# Reshaping a nanobody against a bacterial DUF2283 protein

The starting design is a 117-residue nanobody that rests against its target, a bacterial DUF2283 domain-containing protein, using all three CDR loops and part of its framework. All structures and changes in binding described here are predicted, not measured.

Target sequence: MKVRFKEWDCKVLVKQYDNNDRIVLQLVDSETSAPIATATVNMPDEYLAETEVLIKDYSENEGMLAALVEAGIVTDTGQKVNSGFVQIPICIFNHIGH

Starting nanobody: QVQLQESGGGLVQPGGSLRLSCAASGSISSRDPVGWYRQAPGKQREPVAISRAGRPPYYAEPVKGRFTISRDNAQNKVYLQMNSLKPEDTAVYYCWLHEVSSYETSWGQGTQVTVSS

This is the structural model for those sequences.
């Protein structure tokens, strides 16, 4: 599962948060496996359906949503949750075959 | 893998109405999100209306109050009622389905909607 994010060609690692088994999407450099970014945020008090992910698309992650949508890794639902002064996109995680 | 086929697109005058239908080749679970996305020339595909379990339907701001999504799970169909159409609604409309149990996402081939005098 691959995505172009900023200047990096990345692999997307699918993991789970320790405290709630929600999906974590981690980007690593496709050649070196160096960590590049974590695409998801953990908001355990917010309702989230089975295949939903909350995408960090601000600060150092600006452009993450567009990159993941273009790669077909997530589908943007258009809905958001509030986190302080930012709104966090709710997306659907698409399991693109291995 | 569920296959999706849209119908109901066409040419319509401003202020007119269209009803889009989407037929799925297999069962749609009530837990499975369904929706409509659209893509105008030179623009990115964007969500228009989405029905998800446990949430009110989502509508994009430009279509609120004019478009209504509905689903008939017994007949494996999804609908988009589009009223008070505007030239800005001109786009290819895509049906979208996500199968929660498999993480599989399906898109239809699209149906053209053109709103013009």
């Amino acid at each position: 599962m691959k995505v172009r994010f900023k200047e990096w060609d990345c692999k997307v690692l699918v993991k789970q948060y320790d405290n709630n088994d929600r999906i974590v999407l981690q980007l690593v450099d496709s050649e070196t496996s160096a960590p590049i970014a974590t695409a998801t945020v953990n908001m355990p008090d917010e309702y989230l359906a089975e295949t939903e992910v909350l995408i960090k698309d601000y600060s150092e992650n600006e452009g993450m949503l567009a990159a993941l949508v273009e790669a077909g890794i997530v589908t943007d639902t258009g809905q958001k949750v509030n986190s302080g002064f930012v709104q966090i996109p709710i997306c659907i995680f698409n399991h693109i075959g291995h | 893998q569920v296959q999706l086929q849209e119908s109901g697109g066409g040419l319509v005058q401003p202020g007119g109405s269209l009803r889009l239908s989407c037929a799925a080749s297999g069962s749609i679970s009530s837990r499975d999100p369904v929706g409509w996305y659209r893509q105008a020339p030179g623009k990115q595909r964007e969500p228009v209306a989405i029905s998800r379990a446990g949430r009110p339907p989502y509508y994009a701001e430009p279509v609120k109050g004019r478009f209504t999504i509905s689903r008939d799970n017994a007949q494996n169909k999804v609908y988009l009622q589009m009223n008070s159409l505007k030239p800005e609604d001109t786009a290819v409309y895509y049906c979208w389905l996500h199968e929660v149990s498999s993480y599989e996402t399906s898109w239809g081939q699209g149906t053209q909607v053109t709103v013009s005098s």

Numbering runs sequentially along each chain, without an antibody scheme. In CDR1, Arg31 forms a salt bridge with target Glu50, while CDR2's Arg52 and Arg55 both pair with target Glu52. CDR3 lies across target Thr51 and the stretch from Ile92 to His95. Framework residues cover the target's Thr75 to Thr77.

Each candidate is compared with the parent, the best design so far.

## R52T

Does R52T leave predicted binding unchanged? No, it goes down. Besides pairing with target Glu52, the binder's Arg52 rests against target Thr77 and hydrogen-bonds to Gln79. Threonine is short and neutral, and probably cannot replace those links. No reliable pose emerges, and the parent stays.

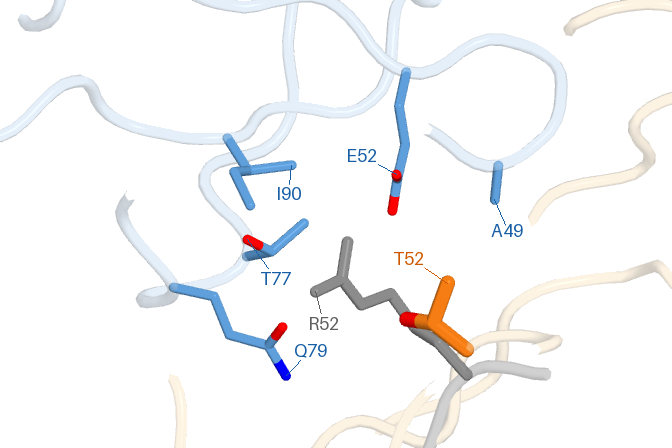
R52T, with the old side chain in gray, the new in orange, and target residues including Glu52, Thr77 and Gln79 in blue. Each close-up shows one of several predicted models, with close polar atoms joined by dashes; a bond that most other predictions lack is treated as absent in the text.

## V100T + Y103F + T105S

Would V100T + Y103F + T105S be expected to make binding worse or better? Much better, and this candidate becomes the parent.

In CDR3, Thr100 still meets target Glu50 and Thr51. Phe103 keeps tyrosine's contacts with target Thr51, Phe93 and His95, including the backbone hydrogen bond to His95. Ser105 hydrogen-bonds to target Asn94 but no longer presses against it. Nearby, binder His98 trades a hydrogen bond to target Thr51 for one to Phe93's backbone. The loop may settle more comfortably, but no single change can take the credit.

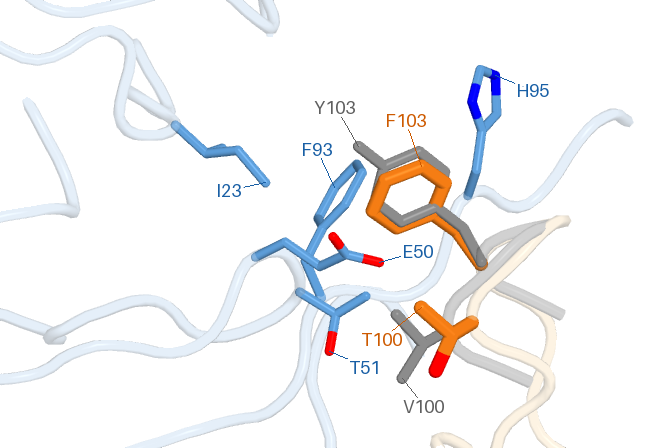
Y103F and V100T beside target Glu50, Thr51, Phe93 and His95.

## R52T on the new parent

Does predicted binding survive R52T on this parent? Yes, and it improves. Arginine's salt bridge and hydrogen bond disappear, and Thr52 only grazes target Ala49, Glu52 and Gln79. Other binder residues gain, however: Pro33 meets target Ile92, Ala53's backbone hydrogen-bonds to target Tyr47, and Arg55 takes over the bond to target Gln79.

Perhaps the shorter side chain permits a closer fit only once CDR3 is altered. R52T is carried forward with the three CDR3 changes.

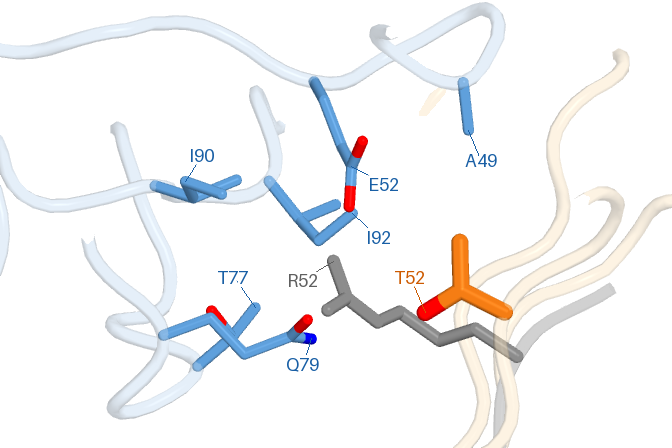
R52T among target Ala49, Glu52, Thr77, Gln79 and Ile92.

## R55V

Is modelled binding the same after R55V? No, it falls sharply. Arg55 in CDR2 lies against target Tyr47, hydrogen-bonds to its backbone and to Gln79, and supplies the remaining salt bridge to Glu52. Valine lacks the reach, charge and hydrogen-bond donors for this work, which probably explains why the candidate cannot be placed with confidence.

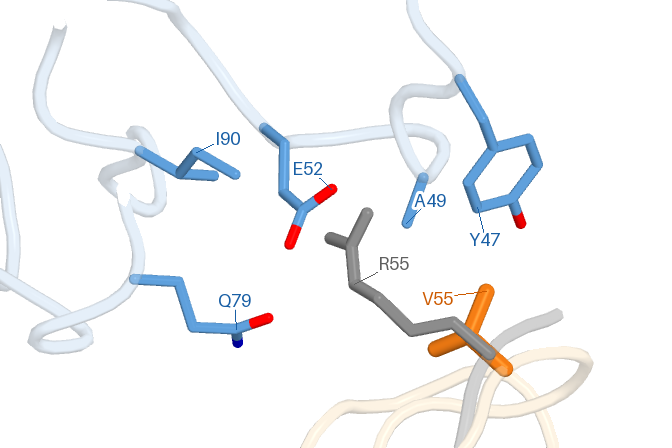
R55V laid onto the parent's pose, near target Tyr47, Glu52 and Gln79.

## T52S + G54D + S105T

Would T52S + G54D + S105T make predicted binding worse or better? Much worse. In the parent, Thr52 and Gly54 of CDR2 hardly reach the target, and Ser105 hydrogen-bonds to target Asn94. The changes remove one methyl group, restore another and add a negative charge. Without a dependable pose, the contacts cannot show which is responsible.

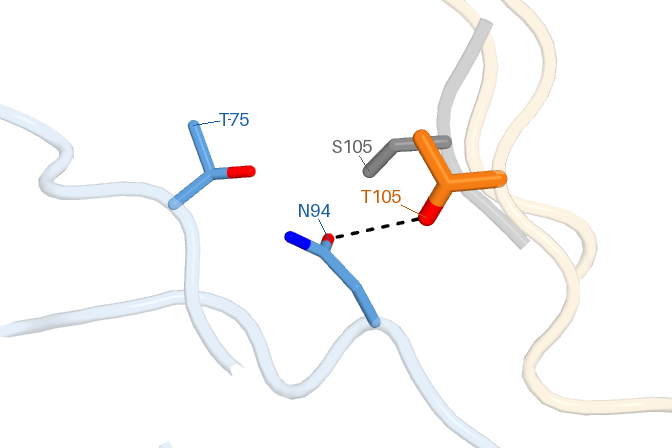
S105T with target Thr75 and Asn94.

## F103H

Is binding predicted to survive F103H intact? No, it weakens. Histidine keeps phenylalanine's contacts with target Thr51, Phe93 and His95, backbone bond included, although binder Arg55 loses its hydrogen bond to target Gln79. A smaller, more polar ring may suit this partly aromatic patch less well.

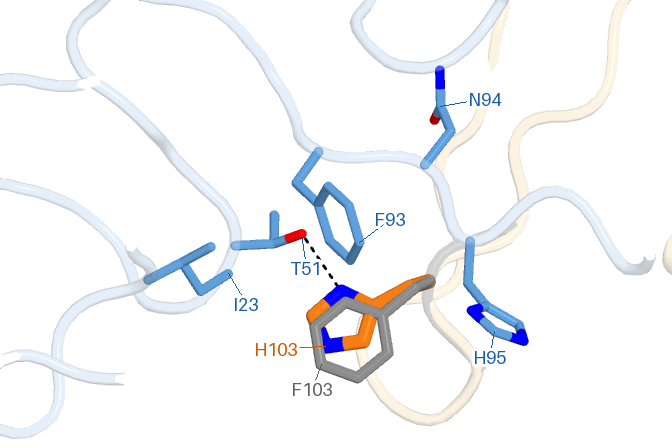
F103H beside target Thr51, Phe93 and His95.

## W96L

Does W96L leave computed binding unchanged? Yes, roughly. Trp96 in CDR3 leans on target Thr75 and Ile92, which the smaller leucine only brushes. Binder Arg55 and Tyr58 also lose their hydrogen bonds to the backbones of target Tyr47 and Gly78, respectively. The contacts do not explain why this costs so little. The parent keeps tryptophan.

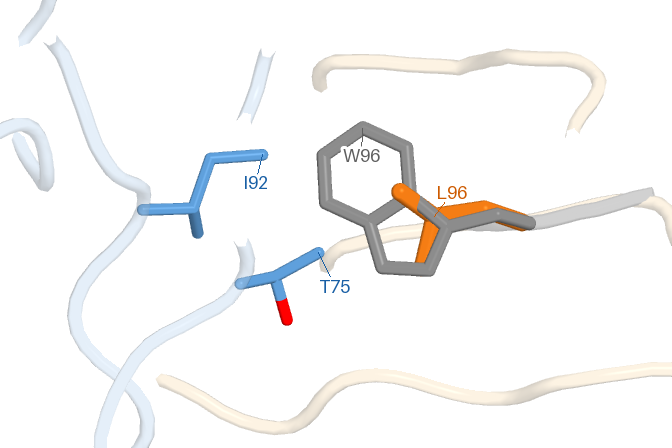
W96L next to target Thr75 and Ile92.

## Y58R + W96R + S102D

Should Y58R + W96R + S102D be expected to hurt binding or help it? Hurt it, severely. The nanobody adopts a different pose. Position 58 leaves target Gly78 and Gln79, and its arginine now lies against target Trp8 and bonds to Glu7's backbone, close to the like charge of Arg4. Binder Arg96 merely skims target Pro35, and Asp102 finds no steady partner where serine grazed target His95. Three new charges may be incompatible with the original fit, but their effects cannot be separated.

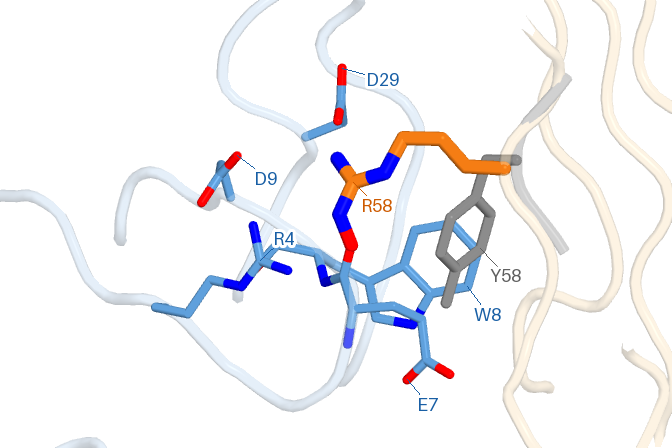
Y58R, with the parent laid onto the new pose, near target Arg4, Glu7 and Trp8.

## I50L + H98W + F103V

Does modelled binding hold up under I50L + H98W + F103V? No, it weakens greatly. In the parent, Ile50 touches target Thr77, His98 hydrogen-bonds to target Thr51, Asn94 and the Phe93 backbone, and Phe103 covers the neighbouring patch. Tryptophan probably cannot reproduce histidine's network, and valine has no ring to offer. The pose is uncertain, however, and no change is tested alone.

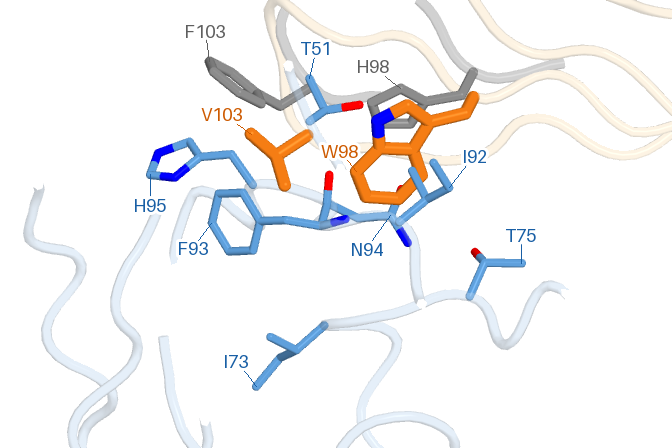
H98W and F103V laid onto the parent's pose, around target Thr51, Ile92, Phe93 and Asn94.

## F103W

Does F103W leave predicted binding where it is? No, it drops. Tryptophan meets the same target residues as phenylalanine and keeps the backbone bond to target His95, so the contacts give no explanation. Taken with histidine, the result suggests a preference for a medium-sized, nonpolar ring.

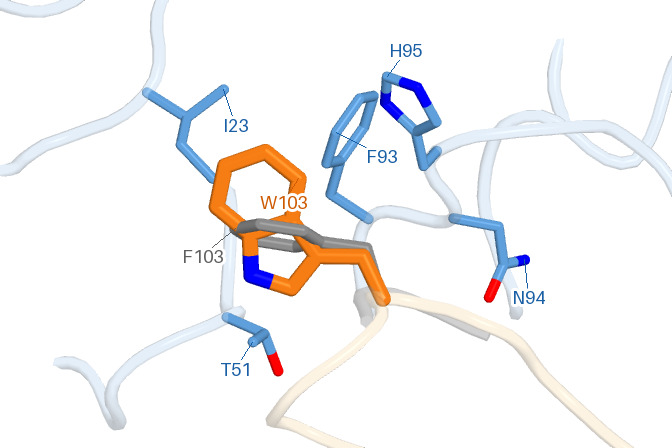
F103W with target Ile23, Thr51, Phe93 and His95.

## G54D

Would G54D make computed binding weaker or stronger? Far weaker. Gly54 scarcely reaches target Tyr47, whereas aspartate lies against it and forms a hydrogen bond. In exchange, binder Ala53 loses its bond to Tyr47, and binder Tyr58 its bond to target Gly78. A side chain here may disturb how CDR2 sits.

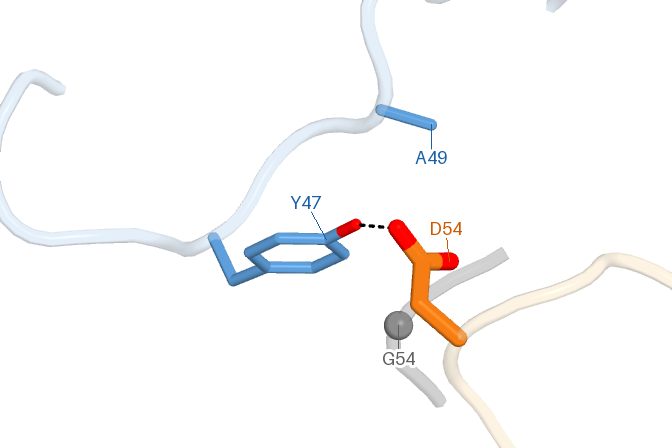
G54D near target Tyr47 and Ala49.

## R31Y + T52P + Y58L

Does predicted binding come through R31Y + T52P + Y58L intact? No, it suffers badly. Tyrosine cannot replace Arg31's salt bridge to target Glu50, and leucine lacks the ring Tyr58 lays over target Gly78 and Gln79. Thr52 has little contact to lose, but proline could strain CDR2. With no trustworthy pose, any of these may contribute.

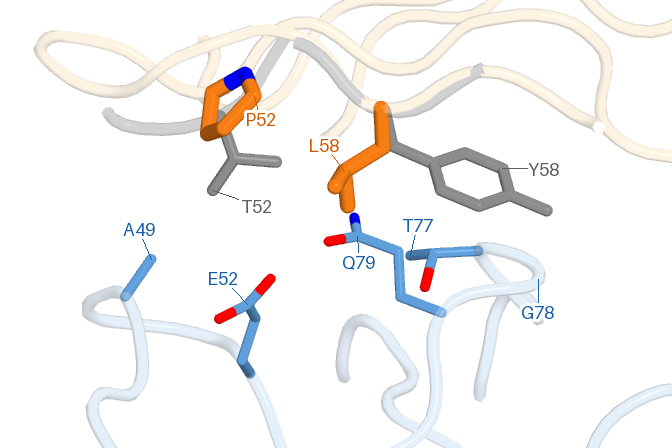
Y58L and T52P laid onto the parent's pose, beside target Glu52, Gly78 and Gln79.

## G54R

Is expected binding unaffected by G54R? No, it drops steeply. Arginine turns glycine's faint touch on target Tyr47 into fuller contact, while binder Tyr58 loses its hydrogen bond to target Gly78. W96L loses that bond without evident cost, so the contacts alone are insufficient explanation. Since both charges fare badly, losing glycine itself may be the problem.

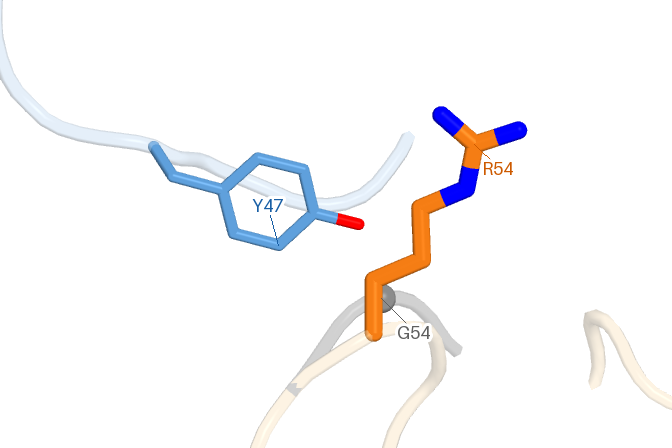
G54R alongside target Tyr47.

## G54F

Would G54F be predicted to worsen binding or improve it? Worsen it greatly. Where glycine brushes target Tyr47, phenylalanine settles on target Ala49. Binder Pro33 loses contact with target Ile92, and Tyr47 loses both its bond from binder Ala53 and its packing against Arg55. An uncharged side chain apparently unsettles the loop too.

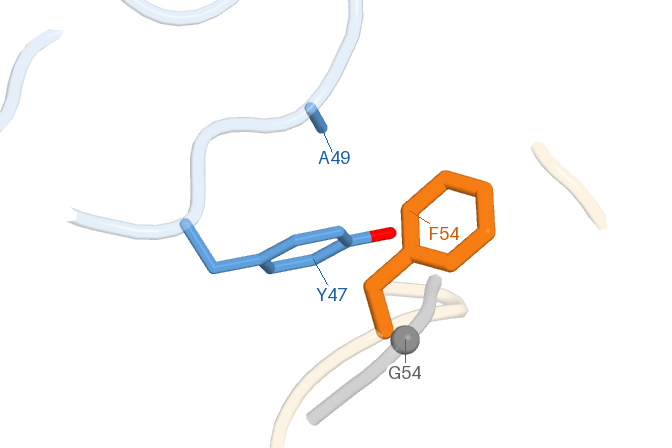
G54F with target Tyr47 and Ala49.

## Y58N

Does computed binding survive Y58N intact? No, it declines. Tyr58 in CDR2 covers target Gly78 and Gln79 and hydrogen-bonds to the Gly78 backbone. Asparagine retains only the Gln79 contact, probably because it is too short to span both residues.

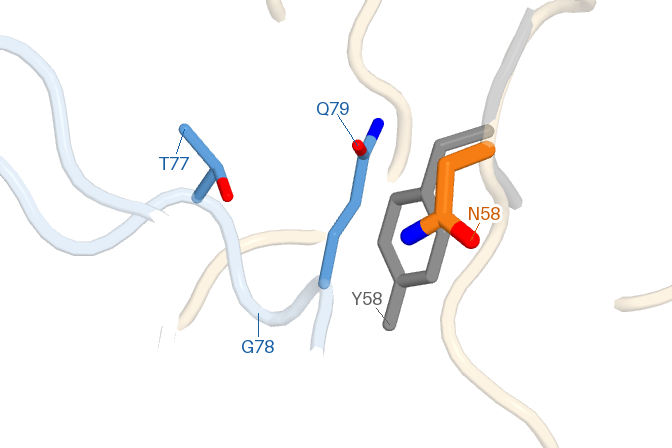
Y58N beside target Thr77, Gly78 and Gln79.

## G54Y

Does G54Y leave modelled binding unchanged? No, it falls a long way. Tyrosine makes fuller contact with target Tyr47 than glycine does, but binder Ala53 loses its hydrogen bond there. Binder Arg55 also stops packing against Tyr47 and loses its bond to target Gln79. The likeliest inference is that this loop needs glycine's small size or backbone freedom.

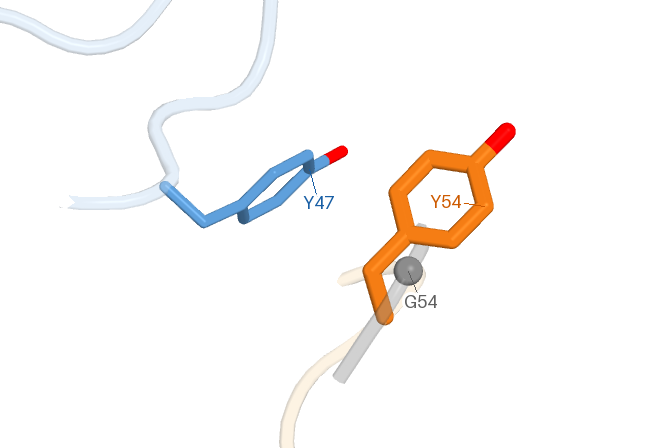
G54Y next to target Tyr47.

## The design with R52T + V100T + Y103F + T105S

The best design overall carries these four changes. It has a confidently modelled interface and is predicted to bind far better than the starting nanobody.

Final sequence: QVQLQESGGGLVQPGGSLRLSCAASGSISSRDPVGWYRQAPGKQREPVAISTAGRPPYYAEPVKGRFTISRDNAQNKVYLQMNSLKPEDTAVYYCWLHETSSFESSWGQGTQVTVSS

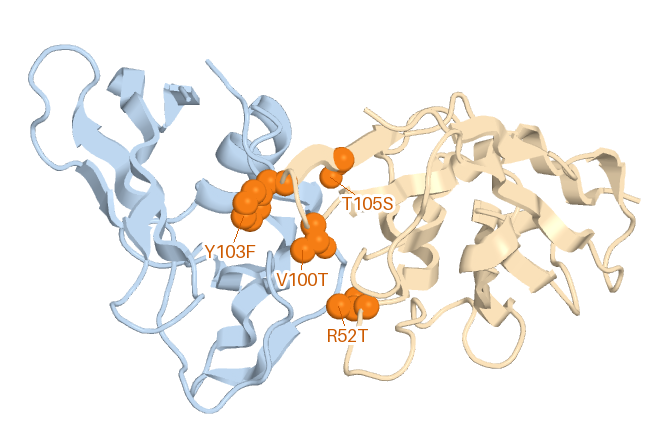
The whole final complex, with the target in pale blue, the binder in pale orange and the changed side chains as orange spheres.

## What this target wants from a binder

In CDR2, the predictions favor a long, positive arginine at 55 to link target Tyr47, Glu52 and Gln79, a tyrosine at 58 to cover target Gly78 and Gln79, and glycine at 54. Threonine at 52 helps with the altered CDR3 but hurts with the original.

In CDR3, they favor Thr100, Phe103 and Ser105 as a set, with phenylalanine preferred over histidine or tryptophan against target Phe93 and His95. The binder's His98 hydrogen bonds, Arg31 salt bridge and framework contacts seem worth keeping, though none is tested alone. Position 96 accepts either tryptophan or leucine.

The predictions argue against shortening binder residues 55 or 58, and against charged or aromatic side chains at 54, even when these add a contact with the target.